The binder covers a patch of helices and loops on a DUF433 domain-containing protein from Salinibacter ruber. This surface combines aliphatic and aromatic side chains with charged groups of both signs.

Target sequence: MELSRMGFVHVLQTDVESKRSVLMDIQWKDHIESSPEVLKGKPRVKGTRIPVSLILGYLASGSSPDEIIKEFPDLTAKDISACLVYARDLSDFEVAA

Starting design, a 93-residue minibinder: RSSRAERLLRRLRRLRESSDPRIVKVLDNAIEVVEKLADEDADDDEIIDELAAIIVALKIAFRANGDDGEENEDLFAIFRALKELFRELESDS

Predicted starting complex, target first:
Amino acid sequence: MELSRMGFVHVLQTDVESKRSVLMDIQWKDHIESSPEVLKGKPRVKGTRIPVSLILGYLASGSSPDEIIKEFPDLTAKDISACLVYARDLSDFEVAA
Amino acid sequence: RSSRAERLLRRLRRLRESSDPRIVKVLDNAIEVVEKLADEDADDDEIIDELAAIIVALKIAFRANGDDGEENEDLFAIFRALKELFRELESDS
């Protein structure tokens, strides 16, 4: 019993401590969508036709999230964070086929 | 929509004549994209994607010079006009 409790606590502490991209990440699927009839399937912020690539380009040029929202007021900070998580997931992506 | 594109083309061409070579290259790309928009049968999704790329390129050019176009009011006005056009296209279903 004691060893089982210690192992369980260790596993929980590892999960909490990790700040893993899964635990710390915005759920990008709540903010980003793609469909063949909009932007020819390119990823965009939900409810808009603003491509994820535009937001990533702004960030790469040194723009802050606040500057981006000032220029595109329909976006939220969470939308912008979701674009970064999306890009991170793409960089880790392996073709499932 | 074509009237808006024609007005923007005139502004882009005017600014192109007085801009430095790096900015001229970005402006030439912008002119090409907006000319496609003047075509009534234009594919808005393609134009939205191309405008996004140009807007980012202008943003990079502004940051490389250490300002947001504050020293070049015409370029800032064009940047704003391109963003307005982008907003109209992306929100128009």

Binder helices 3 and 4 lie across the target's hydrophobic Ile50, Pro51, Leu54, Tyr58 and Phe72, and also reach its Leu39, Lys42, Arg49 and Glu71. However plausible, the structures and binding effects described here are computed, not measured. Each step mutates the baseline, meaning the best design so far, and is compared with it. Mutations always refer to the binder.

## Step 1

Q: What does A52L+I60T, both in helix 3, do to the starting design?

A: The pair is predicted to be strongly deleterious. Binder Ala52 originally rests on target Leu54, and Ile60 on target Ser61, but the mutant cannot be placed reliably. Leucine may be too large for the alanine's space, though neither mutation is tested alone.

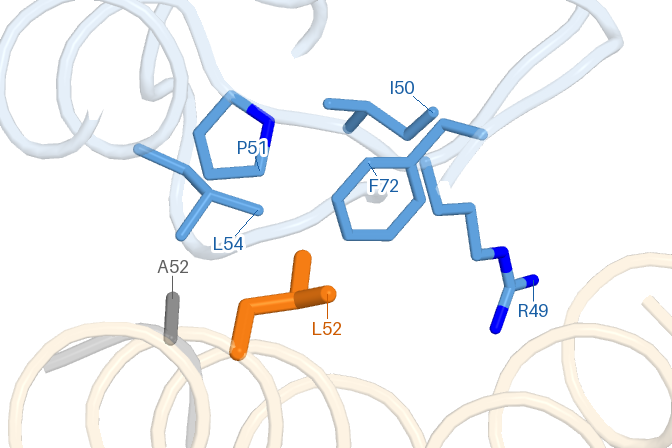
A52L near target Pro51 and Leu54, with the old side chain gray, the new one orange and target residues blue. Dashes in these pictures mark polar contacts in a single prediction; the text counts only contacts that most of the models share.

## Step 2

Q: How does S18K+F79H, in helices 1 and 4, fare?

A: This design is more likely to bind, by the model, and becomes the baseline. Binder position 18 makes no lasting target contact either way, and His79 only grazes target Tyr58 and Glu71, as phenylalanine does. The contacts do not explain the gain.

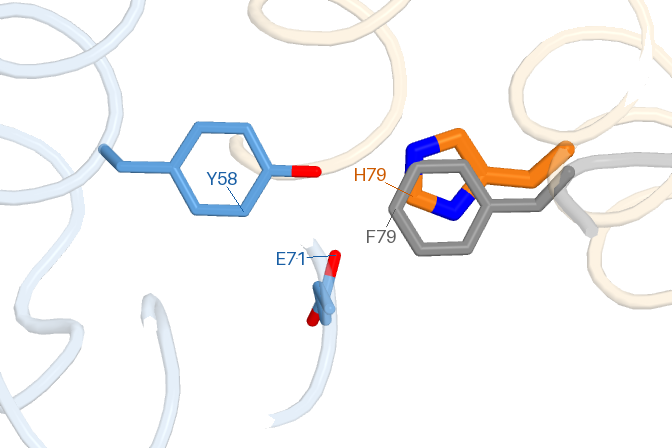
F79H beside target Tyr58 and Glu71.

## Step 3

Q: What follows from changing two acidic residues with D45I+E90D?

A: Binding becomes far less likely, by the model. Binder Ile45 touches target Val38 and Leu39, but gives up aspartate's salt bridge to target Arg49 and hydrogen bond to the Leu39 backbone. The binder's shorter Asp90 still bonds to the backbone of target Arg49, yet stops packing against that residue and Ile50. Either loss could loosen the hold on these loops.

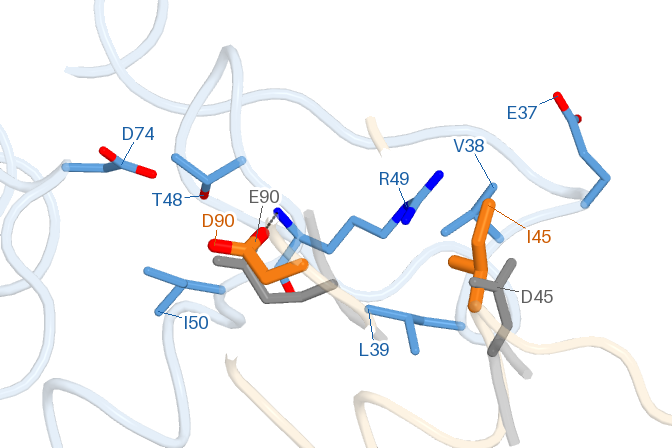
D45I and E90D with target Leu39, Arg49 and Ile50.

## Step 4

Q: What is the effect of R63K+F86M, in helices 3 and 4?

A: It is predicted to be strongly deleterious. Binder Lys63 keeps arginine's salt bridge to target Glu67 but loses its hydrogen bonds to target Gly62 and Ser63. Binder Phe86 spans target Ile50, Pro51, Leu54 and Phe72, whereas methionine reaches only Leu54, probably filling the site poorly. A new hydrogen bond from binder His79 to target Tyr58 does not compensate.

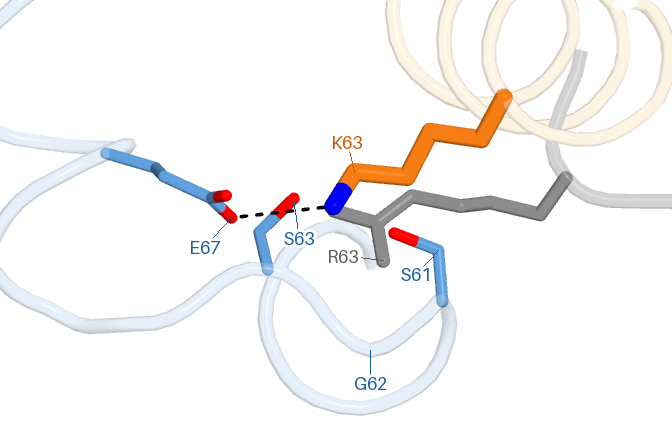
R63K with target Gly62, Ser63 and Glu67.

## Step 5

Q: What happens when K59W+E90W puts a tryptophan on each interface helix?

A: By the model, the design is much less likely to bind, and no dependable complex emerges. In the baseline, Lys59 lies on target Tyr58 and pairs with target Glu71, while Glu90 bonds to the backbone of target Arg49. Bulky rings may not fit where these flexible chains do.

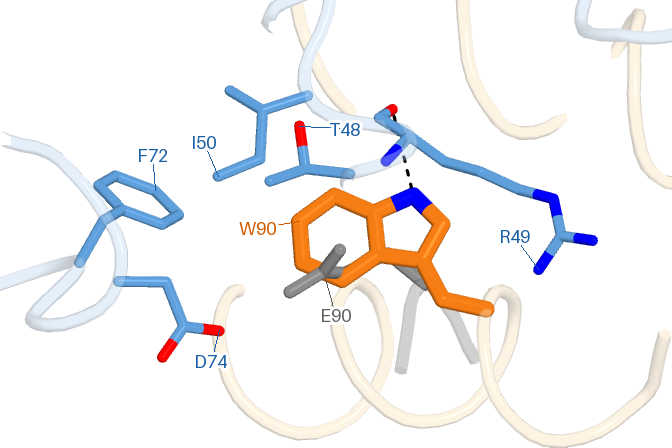
E90W near target Arg49, Ile50 and Asp74.

## Step 6

Q: How does the binder respond to E46S+R63L, both in helix 3?

A: The pair is predicted to be deleterious. Binder Ser46 only brushes target Lys40. Binder Leu63 rests on target Ser61 but cannot make arginine's polar links to target Gly62, Ser63 and Glu67. Nearby, binder Lys59 trades its salt bridge with target Glu71 for contacts with Ser61 and Ser63. Lost charge pairing is a plausible cause.

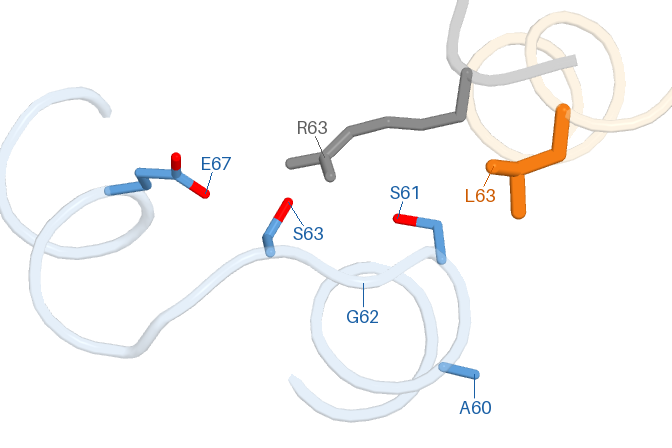
R63L with target Ser61, Ser63 and Glu67.

## Step 7

Q: What comes of I48E+K59F, again in helix 3?

A: A strongly deleterious effect is predicted, and the binder's placement becomes uncertain. Baseline Ile48 nestles against target Leu39 and Arg49, where glutamate might have to partly bury its charge. Phenylalanine at binder position 59 cannot form lysine's salt bridge to target Glu71. The two effects cannot be separated.

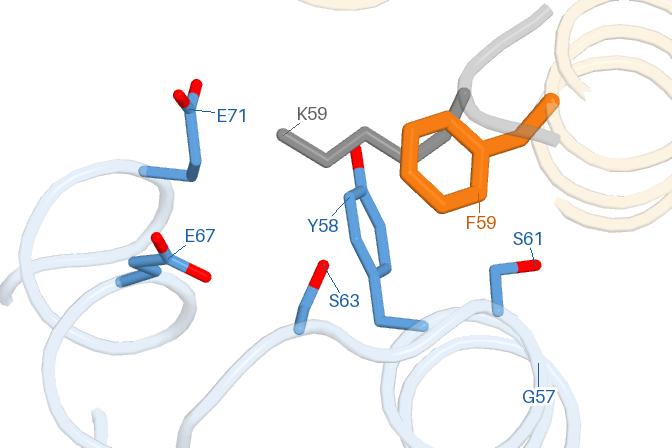
K59F near target Tyr58 and Glu71.

## Step 8

Q: How does R87M+L89Q, late in helix 4, compare with the baseline?

A: It is less likely to bind, by the model. Binder Arg87 only skims target Glu71 and Pro73, while methionine packs against target Phe72. Binder position 89 keeps its backbone hydrogen bond to target Arg49. These contacts leave the decline unexplained, though Leu89 may help support the binder's own fold.

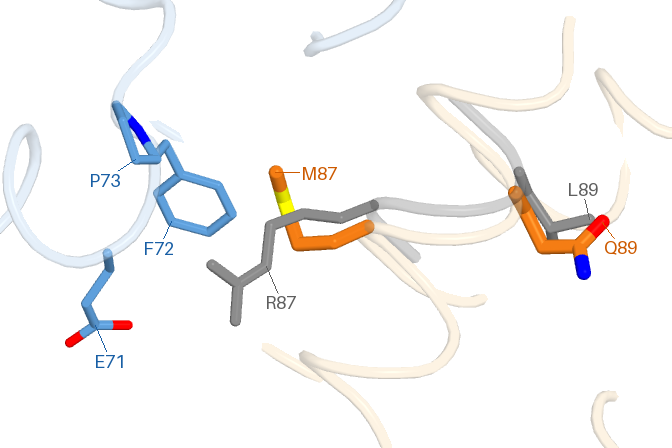
R87M and L89Q with target Glu71, Phe72 and Pro73.

## Step 9

Q: What does N29R+R87L, in helices 2 and 4, do?

A: The pair is predicted to be beneficial and joins the baseline. Binder position 29 has no stable target contact before or after, while Leu87 settles against target Phe72. That hydrophobic contact is a plausible source of the gain. Methionine also makes it in step 8, so either side-chain shape matters or L89Q masks a benefit there.

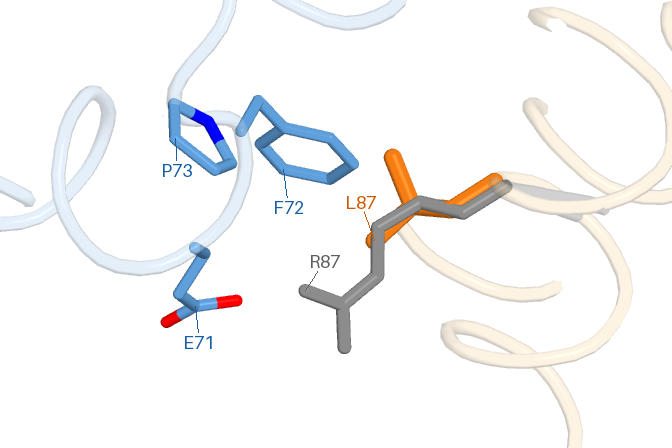
R87L with target Glu71, Phe72 and Pro73.

## Step 10

Q: What about the conservative pair I55L+K83R, in helices 3 and 4?

A: Binding is more likely, by the model, and both mutations are carried forward. Binder Leu55 keeps isoleucine's contact with target Tyr58 and adds Phe72. Binder Arg83 replaces lysine's salt bridge to target Glu71 with a hydrogen bond to that residue's backbone, and also leans on target Phe72. Fuller enclosure of this ring may explain the improvement.

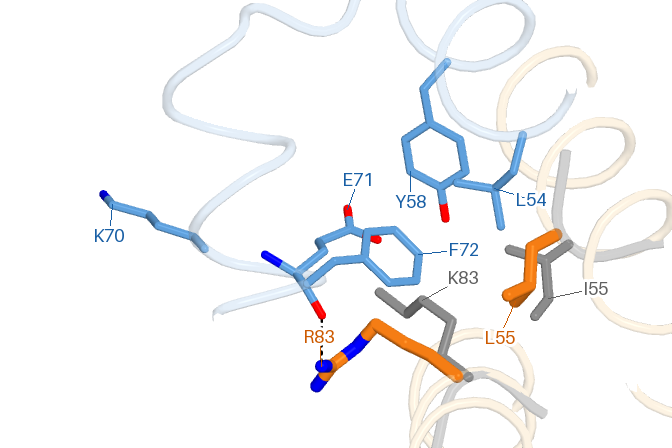
I55L and K83R with target Tyr58, Glu71 and Phe72.

## Step 11

Q: How does L55F+R83A, at the same positions, fare?

A: It is predicted to be strongly deleterious. Binder Phe55 still meets target Tyr58 and Phe72, but Ala83 is too short to keep arginine's hydrogen bond and packing. Binder Phe86 also loses target Pro51, and binder Leu87 loses target Phe72, suggesting that helix 4 sits less snugly.

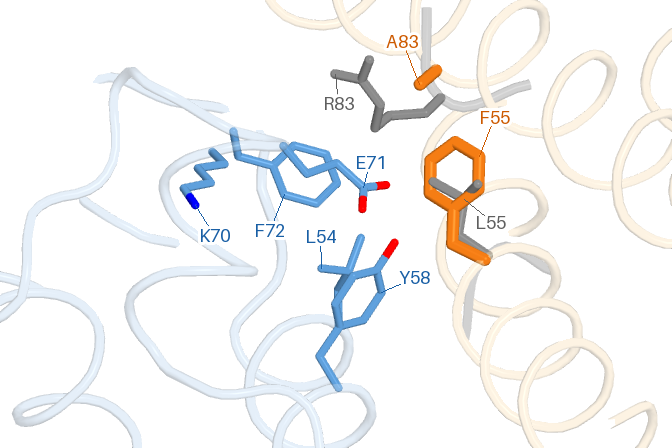
L55F and R83A with target Tyr58, Glu71 and Phe72.

## Step 12

Q: What happens with D20S+K59M, in a loop and helix 3?

A: The pair is predicted to be neutral, so the baseline stays. Binder position 20 makes no persistent target contact. Binder Met59 preserves the packing on target Tyr58 without lysine's salt bridge to target Glu71, which now pairs with binder Arg83. The charge at position 59 seems dispensable in this setting.

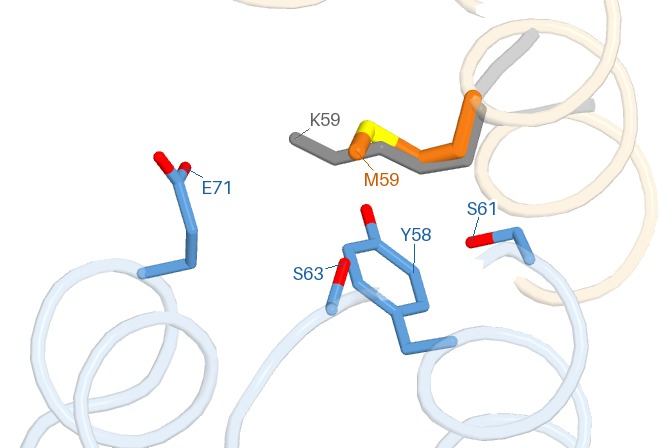
K59M beside target Tyr58 and Glu71.

## Step 13

Q: What results from A52V+S93G, in helix 3 and at the C-terminus?

A: The design is far less likely to bind, by the model. Valine touches target Pro51 and Leu54 just as alanine does, but binder Leu55 loses target Phe72 and binder Val56 loses target Leu54. The extra bulk may prop helix 3 away. Binder Gly93 also gives up most of serine's contact with target Arg49.

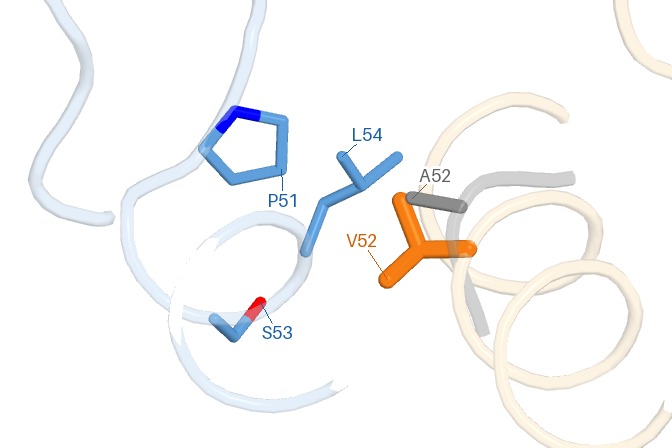
A52V with target Pro51, Ser53 and Leu54.

## Step 14

Q: How does F86M+E90F, both in helix 4, affect the design?

A: The prediction is strongly deleterious. Binder Met86 retains target Leu54 and Phe72 but loses Ile50 and Pro51. Binder Phe90 lies against target Arg49 and Ile50, yet lacks glutamate's hydrogen bond to the Arg49 backbone. Removing a negative charge near target Asp74 apparently cannot offset these losses.

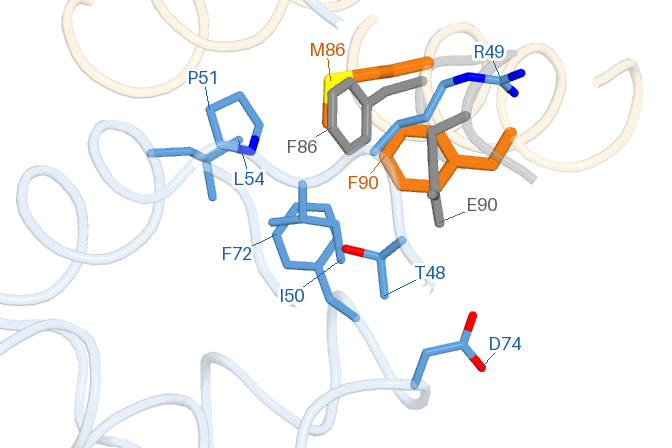
F86M and E90F with target Arg49, Ile50, Pro51 and Phe72.

## Step 15

Q: What is the outcome of L55F+L87T, in helices 3 and 4?

A: By the model, binding is much less likely. The binder's small, polar Thr87 loses leucine's contact with target Phe72. Binder Phe55 keeps target Tyr58 and Phe72, but binder Phe86 parts from target Pro51, as in step 11. That recurrence hints that a ring at position 55 crowds its neighbor.

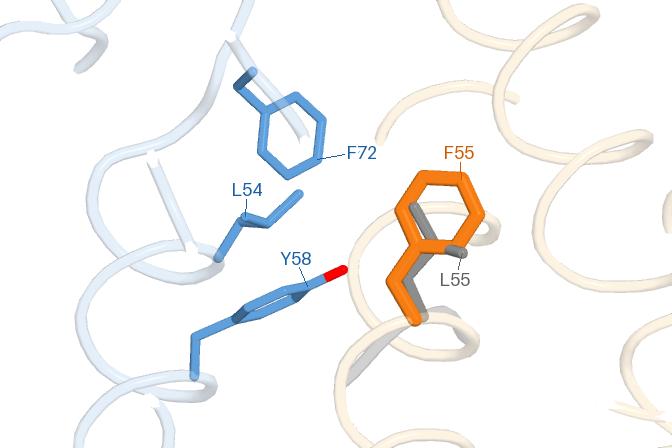
L55F with target Leu54, Tyr58 and Phe72.

## Step 16

Q: What if leucine and phenylalanine trade places through L55F+F86L?

A: The exchange is predicted to be strongly deleterious, and yields no trustworthy bound arrangement. Baseline Leu55 and Phe86 both touch target Phe72, but of the two only Phe86 reaches target Ile50, Pro51 and Leu54. With composition unchanged, the ring's location appears to matter.

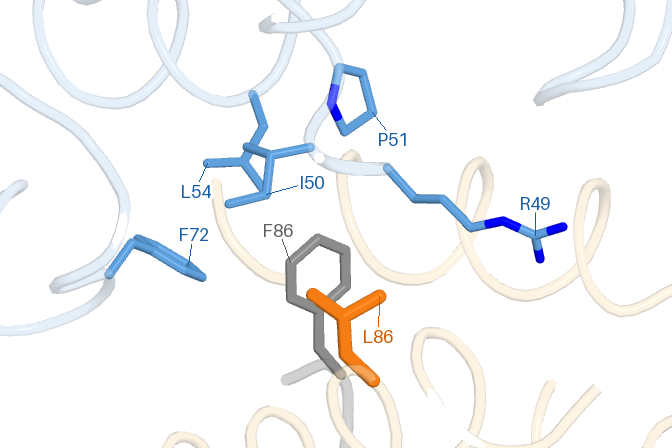
F86L near target Ile50, Pro51, Leu54 and Phe72.

## Step 17

Q: How does A52L+L87V, in helices 3 and 4, turn out?

A: This variant is far less likely to bind, by the model, and its position on the target is unresolved. Leucine may overfill alanine's space against target Pro51 and Leu54, consistent with steps 1 and 13. The binder's shorter Val87 might also fail to reach target Phe72.

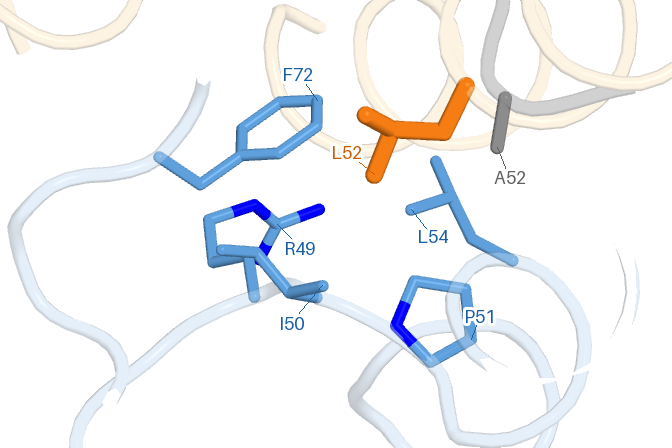
A52L near target Pro51, Leu54 and Phe72.

## The resulting design

The best design is the baseline from step 10, carrying S18K+N29R+I55L+F79H+K83R+R87L. By the model, it is far more likely to bind than the starting design, and its interface is predicted with confidence.

Final sequence: RSSRAERLLRRLRRLREKSDPRIVKVLDRAIEVVEKLADEDADDDEIIDELAAILVALKIAFRANGDDGEENEDLFAIHRALRELFLELESDS

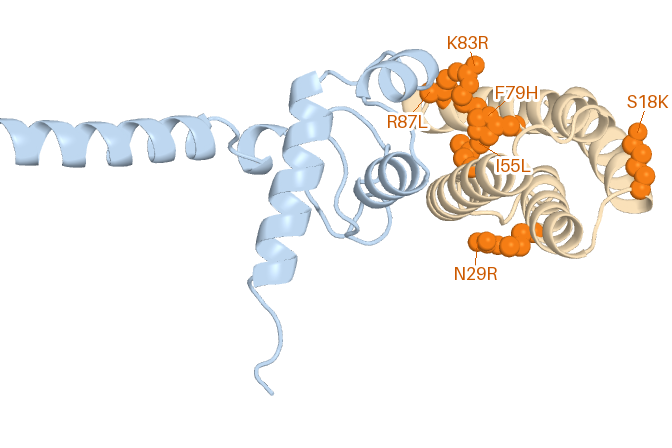
The final complex, with the target pale blue, the binder pale orange and side chains that differ from the start as orange spheres.

## What this target wants

The predictions favor closely fitted hydrophobic side chains, although paired mutations make each position's role an inference. Binder Phe86 supplies a broad ring across target Ile50, Pro51, Leu54 and Phe72. Binder Leu55, Arg83 and Leu87 gather around that same Phe72, with the arginine also bonding to the backbone of target Glu71. A small Ala52 appears to let the binder's helix 3 sit close, with its Val56 on target Leu54, Gly57 and Tyr58.

Around this center, the favored design keeps its polar contacts. Binder Asp45 and Asp49 pair with target Arg49 and Lys42, binder Glu90 bonds to the Arg49 backbone, and binder Ile48 adds packing on target Leu39. Across the patch, binder Arg63 and His79 hydrogen bond to the target's Ser61 backbone and Tyr58, respectively. Binder position 59 accepts a flexible lysine or methionine against target Tyr58.

The predictions disfavor designs that enlarge binder Ala52, put aromatic rings at positions 55, 59 or 90, replace Phe86, or shorten Arg83 or Leu87. They also advise caution about charging Ile48 or giving up the polar contacts of Asp45, Arg63 and Glu90. Added hydrophobic bulk seems to help only where its shape fits the target.